Interviewer: The target is a CRISPR-associated protein from a Candidatus Lokiarchaeota archaeon: MKIEITFTEPLLGTLSGNKEIAEDFIISKHPEGQSEEESEMHPDEELEGSSTIFARDGDKLMLWDYQFKGFFKEACEQMIYSGTMTQEELKKYRLTPYLYKKTIDKQIFVNPRKIYLELPEGAKPEFIERPLRGQTMKGERICLARSESVPARTKLRIEVSCLNKNLEKFIVQWLAYGALLGMGQWRTSGCGRFSYRIKK

The starting nanobody is: QVQLQESGGGLVQAGGSLRLSCAASAAGFTPEAMGWYRQAPGKERAAAAAAMKSGAIYAADSVKGRFTISRDNAKNTVYLQMNSLKPEDTAVYYCAALRGGDESYTYWGQGTQVTVSS

Designer: Every structure and binding effect here is inferred by computation, not measured.

Interviewer: Numbering each chain sequentially, what does D102->T/S104->L do to the nanobody's affinity?

Designer: It lowers predicted affinity sharply. In the parent sequence, CDR3 residues D102 and S104 make backbone hydrogen bonds with I198 and Y196 on a target strand. The mutant has no reliable pose, so disruption of that pairing is only a guess.

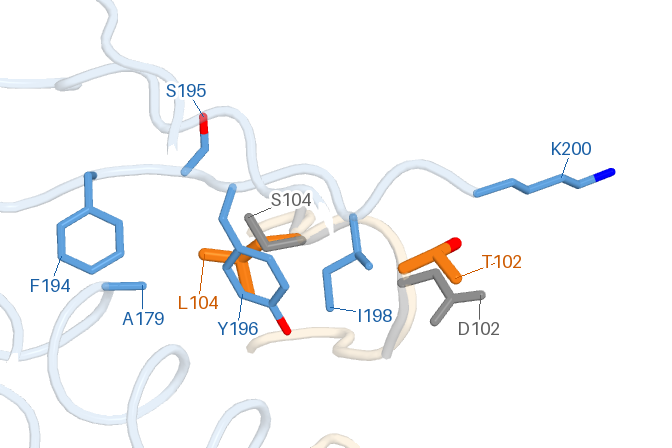
D102->T/S104->L near target Y196 and I198, with old side chains gray, new ones orange and target residues blue. Here and below, any dashes link polar atoms that lie close in one sampled model; the text goes by what most predictions agree on, which may be fewer bonds.

Interviewer: Would you keep M52->F/S54->Y or drop it?

Designer: Keep it as the new parent sequence; predicted binding improves. In CDR2, F52 retains methionine's contacts with target Y177 and L181 and adds A176. Where serine only grazed the target, Y54 rests against Q173 and its backbone hydrogen-bonds to T84. Binder W108 also reaches target R193. The rings plausibly cover more helical surface, though their contributions can't be separated.

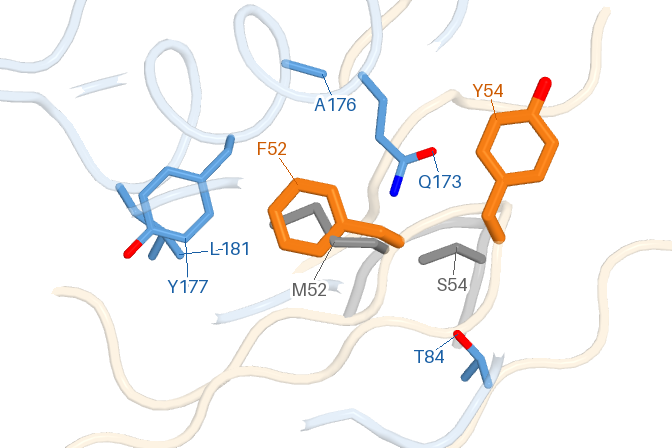
M52->F/S54->Y with target T84, Q173, A176, Y177 and L181.

Interviewer: What happens to binding with A56->L/S104->G?

Designer: It improves in the model, and both mutations carry forward. Leucine lies against target Q78 and S82, which alanine hardly reached, so it may fill spare room. G104 gives up serine's side-chain contacts with target Y196 but keeps the backbone bond. Binder F52 and D102 gain packing against target L180 and I198 respectively, while W108 loses its contact.

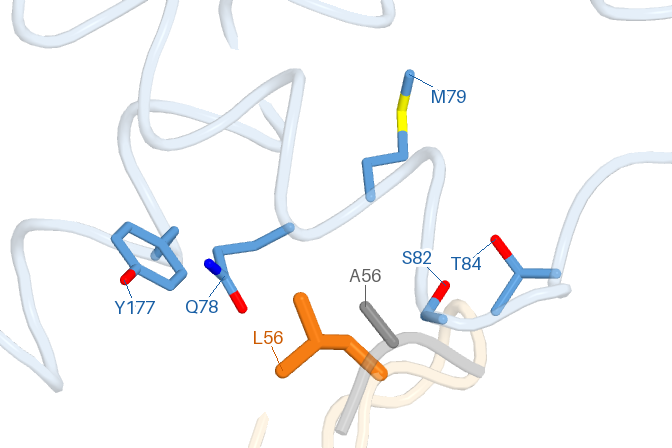
A56->L beside target Q78, M79 and S82.

Interviewer: Is F52->L/L98->N/G100->T bad news for binding?

Designer: Yes, the prediction is very bad, with no trustworthy pose. F52 covered target A176, Y177, L180 and L181, and L98 met A176 and A179. A smaller side chain and a polar amide probably suit that greasy patch less well. G100 only brushed target Y196, and threonine's role is unclear.

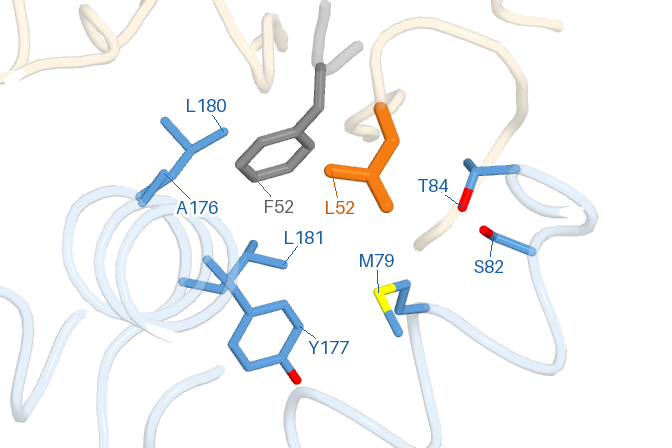
F52->L near target A176, Y177, L180 and L181.

Interviewer: Does A50->K/D102->F lose affinity?

Designer: Yes, a large loss is predicted, and the placement is uncertain. A50 sat just at the edge of target L180, where a long, charged lysine may be hard to accommodate. Phenylalanine replaces the aspartate paired with target I198, so either mutation could be responsible.

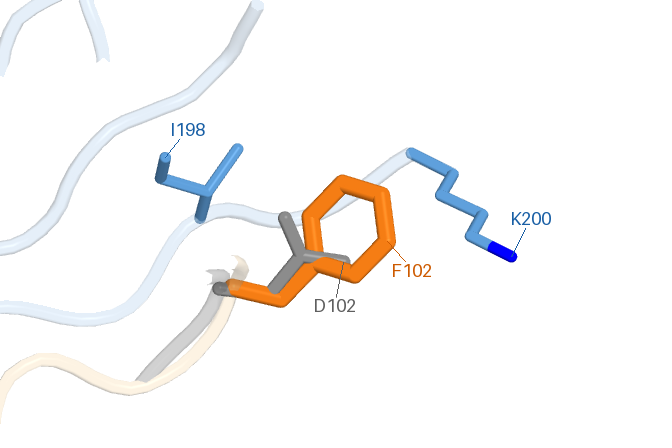
D102->F beside target I198 and K200.

Interviewer: What does D102->Y/G104->S do to affinity?

Designer: It cuts predicted affinity heavily. Y102 keeps the backbone bond and packing with target I198, serine regains its extra contacts with target Y196, and binder E103 meets target R197. The contacts don't explain the loss.

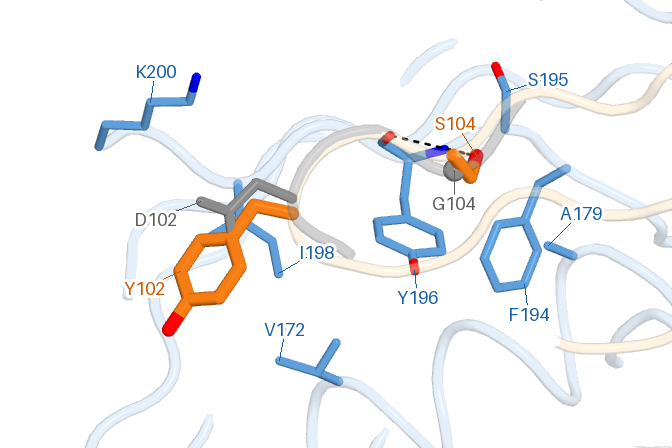
D102->Y/G104->S with target S195, Y196, I198 and K200.

Interviewer: Would you keep or drop A96->V/L98->V/G101->I?

Designer: Keep it; computed binding improves, making this the parent sequence. V96 packs against target L180, which alanine scarcely touched. V98 keeps target A176 and trades A179 for L180 and Y196. Compact hydrophobic side chains seem to suit this spot, although I101 loses glycine's backbone bond to Y196 and makes no lasting contact.

Elsewhere, binder E32 gains target V172 and A176, and Y37 hydrogen-bonds to target R193. Some packing by binder Y37, F52 and Y54 is lost, and no single mutation can take the credit.

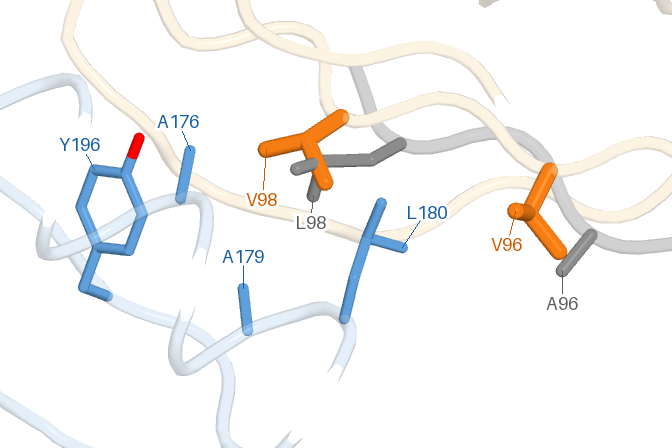
A96->V/L98->V with target A176, L180 and Y196.

Interviewer: What happens with E32->Y/I57->E/V96->I?

Designer: Predicted binding gets much weaker. In CDR1, Y32 keeps target A176 but loses V172. E57 loses isoleucine's backbone bonds to target Q78 and S82 and its packing on S82, while I96 still meets target L180. The pose shifts, and binder F52 and G55 lose hold of target Q173, suggesting that CDR2 is unseated.

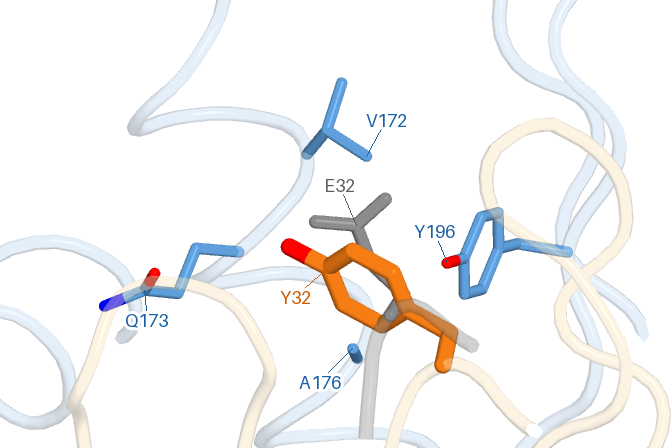
E32->Y near target V172, Q173 and A176.

Interviewer: Is G55->D/D102->T/G104->Q bad news?

Designer: Yes, predicted binding falls steeply, and no pose is dependable. All three original residues bond through their backbones: G55 to target T84 and Q173, D102 to I198, and G104 to Y196. Replacing the glycines may crowd these close approaches or restrict the loops' shapes.

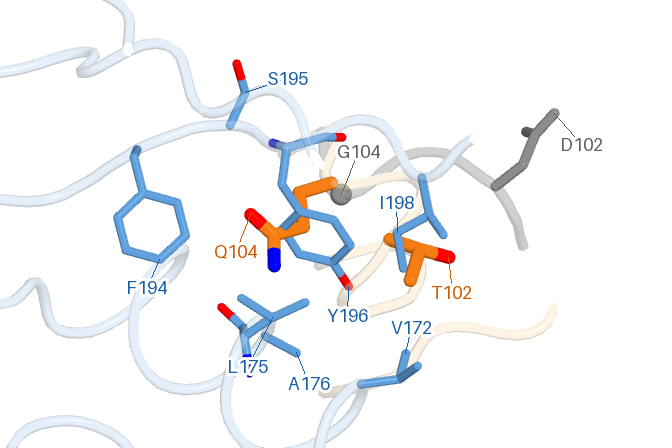
D102->T/G104->Q laid onto the parent sequence's pose, near target Y196 and I198.

Interviewer: Does F52->D/Y58->E lose affinity?

Designer: Yes, a great deal by the prediction, with no convincing pose. F52 lay across target Q173, A176, Y177 and L180, and Y58 against L181. Putting two carboxylates on this largely hydrophobic surface would likely strip them of water with little in return.

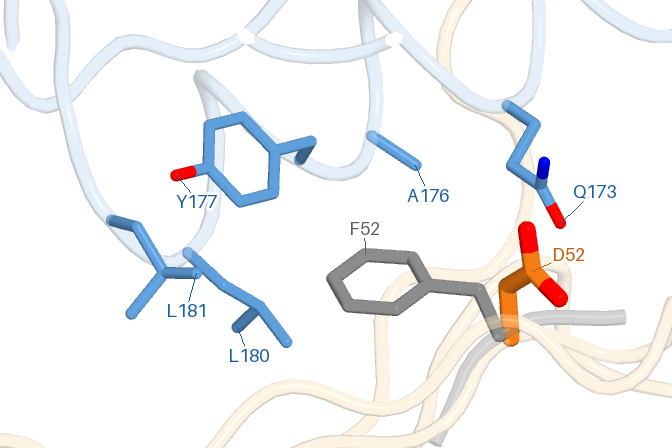
F52->D laid onto the parent sequence's pose, near target A176, Y177 and L180.

Interviewer: What does F52->V/V98->I/D102->Y do to affinity?

Designer: It lowers modelled affinity greatly. V52 keeps only target Q173, apparently too short to span the patch the ring covered. I98 holds target L180 but swaps A176 and Y196 for A179, and Y102 stays paired with I198, adding some packing. Binder G55 and L56 also lose their backbone bonds to target Q173.

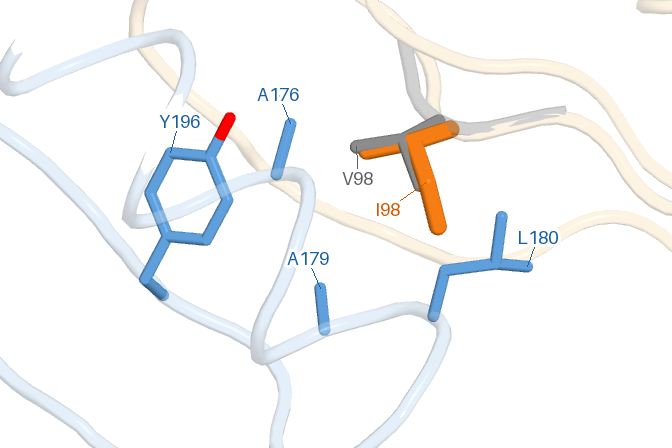
V98->I with target A176, A179, L180 and Y196.

Interviewer: Would you keep or drop Y54->S/L56->S?

Designer: Drop it; predicted binding suffers. Y54 packed against target K169 and F170, and L56 against Q78, M79, Q173 and Y177. Both serines hydrogen-bond to Q173, and the S56 backbone to target T84, but those bonds seem not to repay the lost packing. Neighbouring binder residues G55 and I57 lose backbone bonds too.

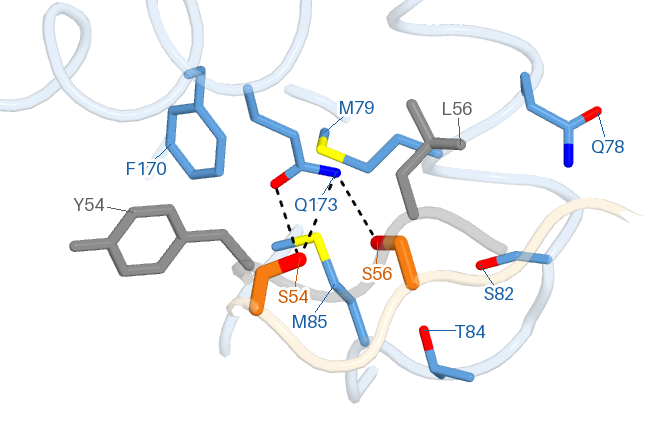
Y54->S/L56->S with target Q78, M79, T84, F170 and Q173.

Interviewer: What happens with Y54->I/G104->N?

Designer: Binding is predicted to weaken drastically. I54 preserves tyrosine's contacts with target K169, F170 and Q173, and N104 keeps the backbone bond to target Y196 while adding packing. Target L180 exchanges packing with binder A33 for Y37. Nothing here clearly accounts for so large a drop.

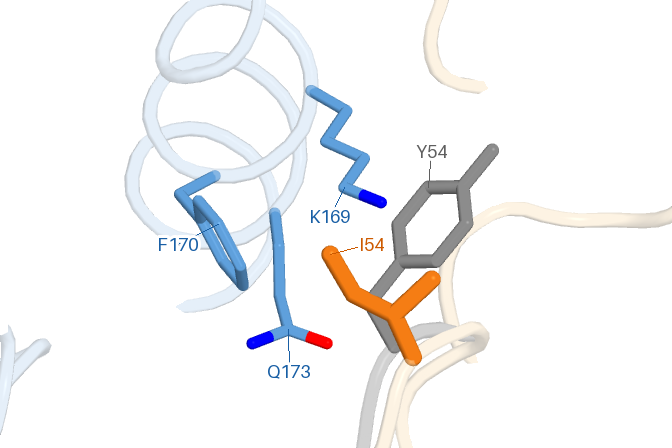
Y54->I beside target K169, F170 and Q173.

Interviewer: Is F52->I/G55->D/I57->V bad news?

Designer: Yes, the computed result is far poorer, and the binder's position is doubtful. The mutant removes the ring over target Y177 and L180, adds charge where glycine bonded to T84 and Q173, and shortens the side chain against S82. Any of these might unsettle CDR2.

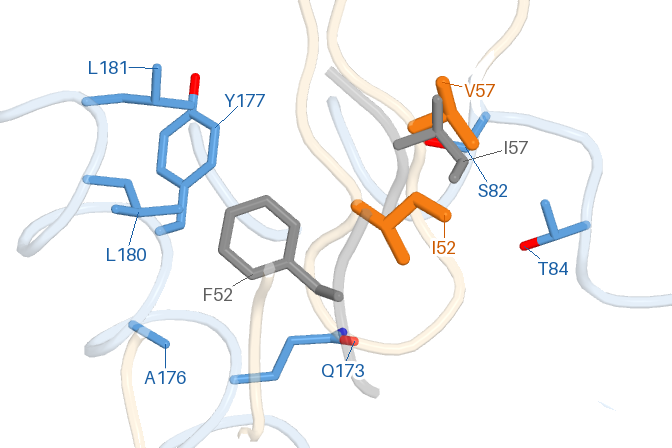
F52->I/I57->V laid onto the parent sequence's pose, near target S82, Y177 and L180.

Interviewer: Does G55->S/Y105->P lose affinity?

Designer: Yes, the expected loss is large. S55 keeps glycine's backbone bonds, adds a hydrogen bond to target Q173 and touches M85, though binder I57 stops packing on target S82. P105 largely loses tyrosine's contact with target S195. Proline also restricts the backbone and could strain the neighbouring strand pairing, but it isn't tested alone.

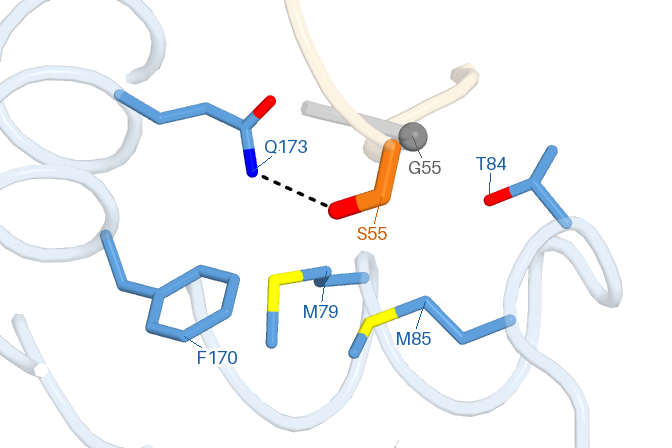
G55->S with target T84, M85 and Q173.

Interviewer: Which design comes out best overall?

Designer: The one carrying M52->F/S54->Y/A56->L/A96->V/L98->V/G101->I/S104->G. It has a confidently modelled interface and is predicted to bind far better than the start.

Its sequence is: QVQLQESGGGLVQAGGSLRLSCAASAAGFTPEAMGWYRQAPGKERAAAAAAFKYGLIYAADSVKGRFTISRDNAKNTVYLQMNSLKPEDTAVYYCVAVRGIDEGYTYWGQGTQVTVSS

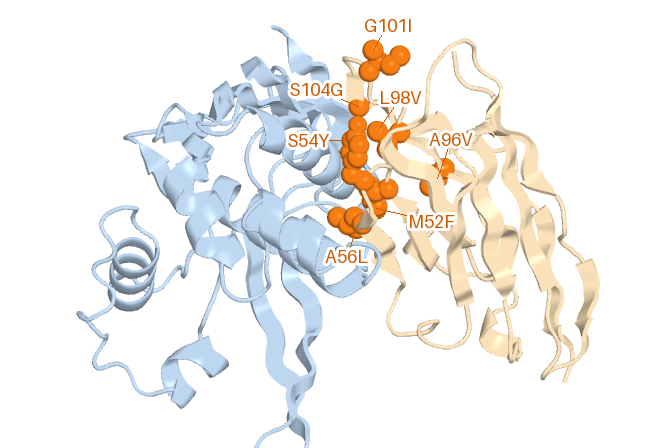
The final complex, with the target pale blue, the binder pale orange and side chains that differ from the start as orange spheres.

Interviewer: What does this target want from a binder?

Designer: The predictions favor hydrophobic coverage of its helices: an aromatic F52 over target A176, Y177 and L180, bulky Y54 against K169 and F170, L56 against M79 and Y177, and Y58 against L181. Compact valines at binder positions 96 and 98 meet target L180, supported by A33 and framework Y37.

They also favor backbone hydrogen bonds, from binder residues 54 to 57 to target Q78, S82, T84 and Q173, and from D102 and G104 to target I198 and Y196. That argues for keeping G55, I57, D102 and G104, with Y105 alongside.

They disfavor charge on the hydrophobic patch, smaller residues at 52, serines replacing the bulk at 54 and 56, and proline at 105. Since every mutant combines mutations, these preferences remain inferences, and extra contacts alone don't guarantee better predicted binding.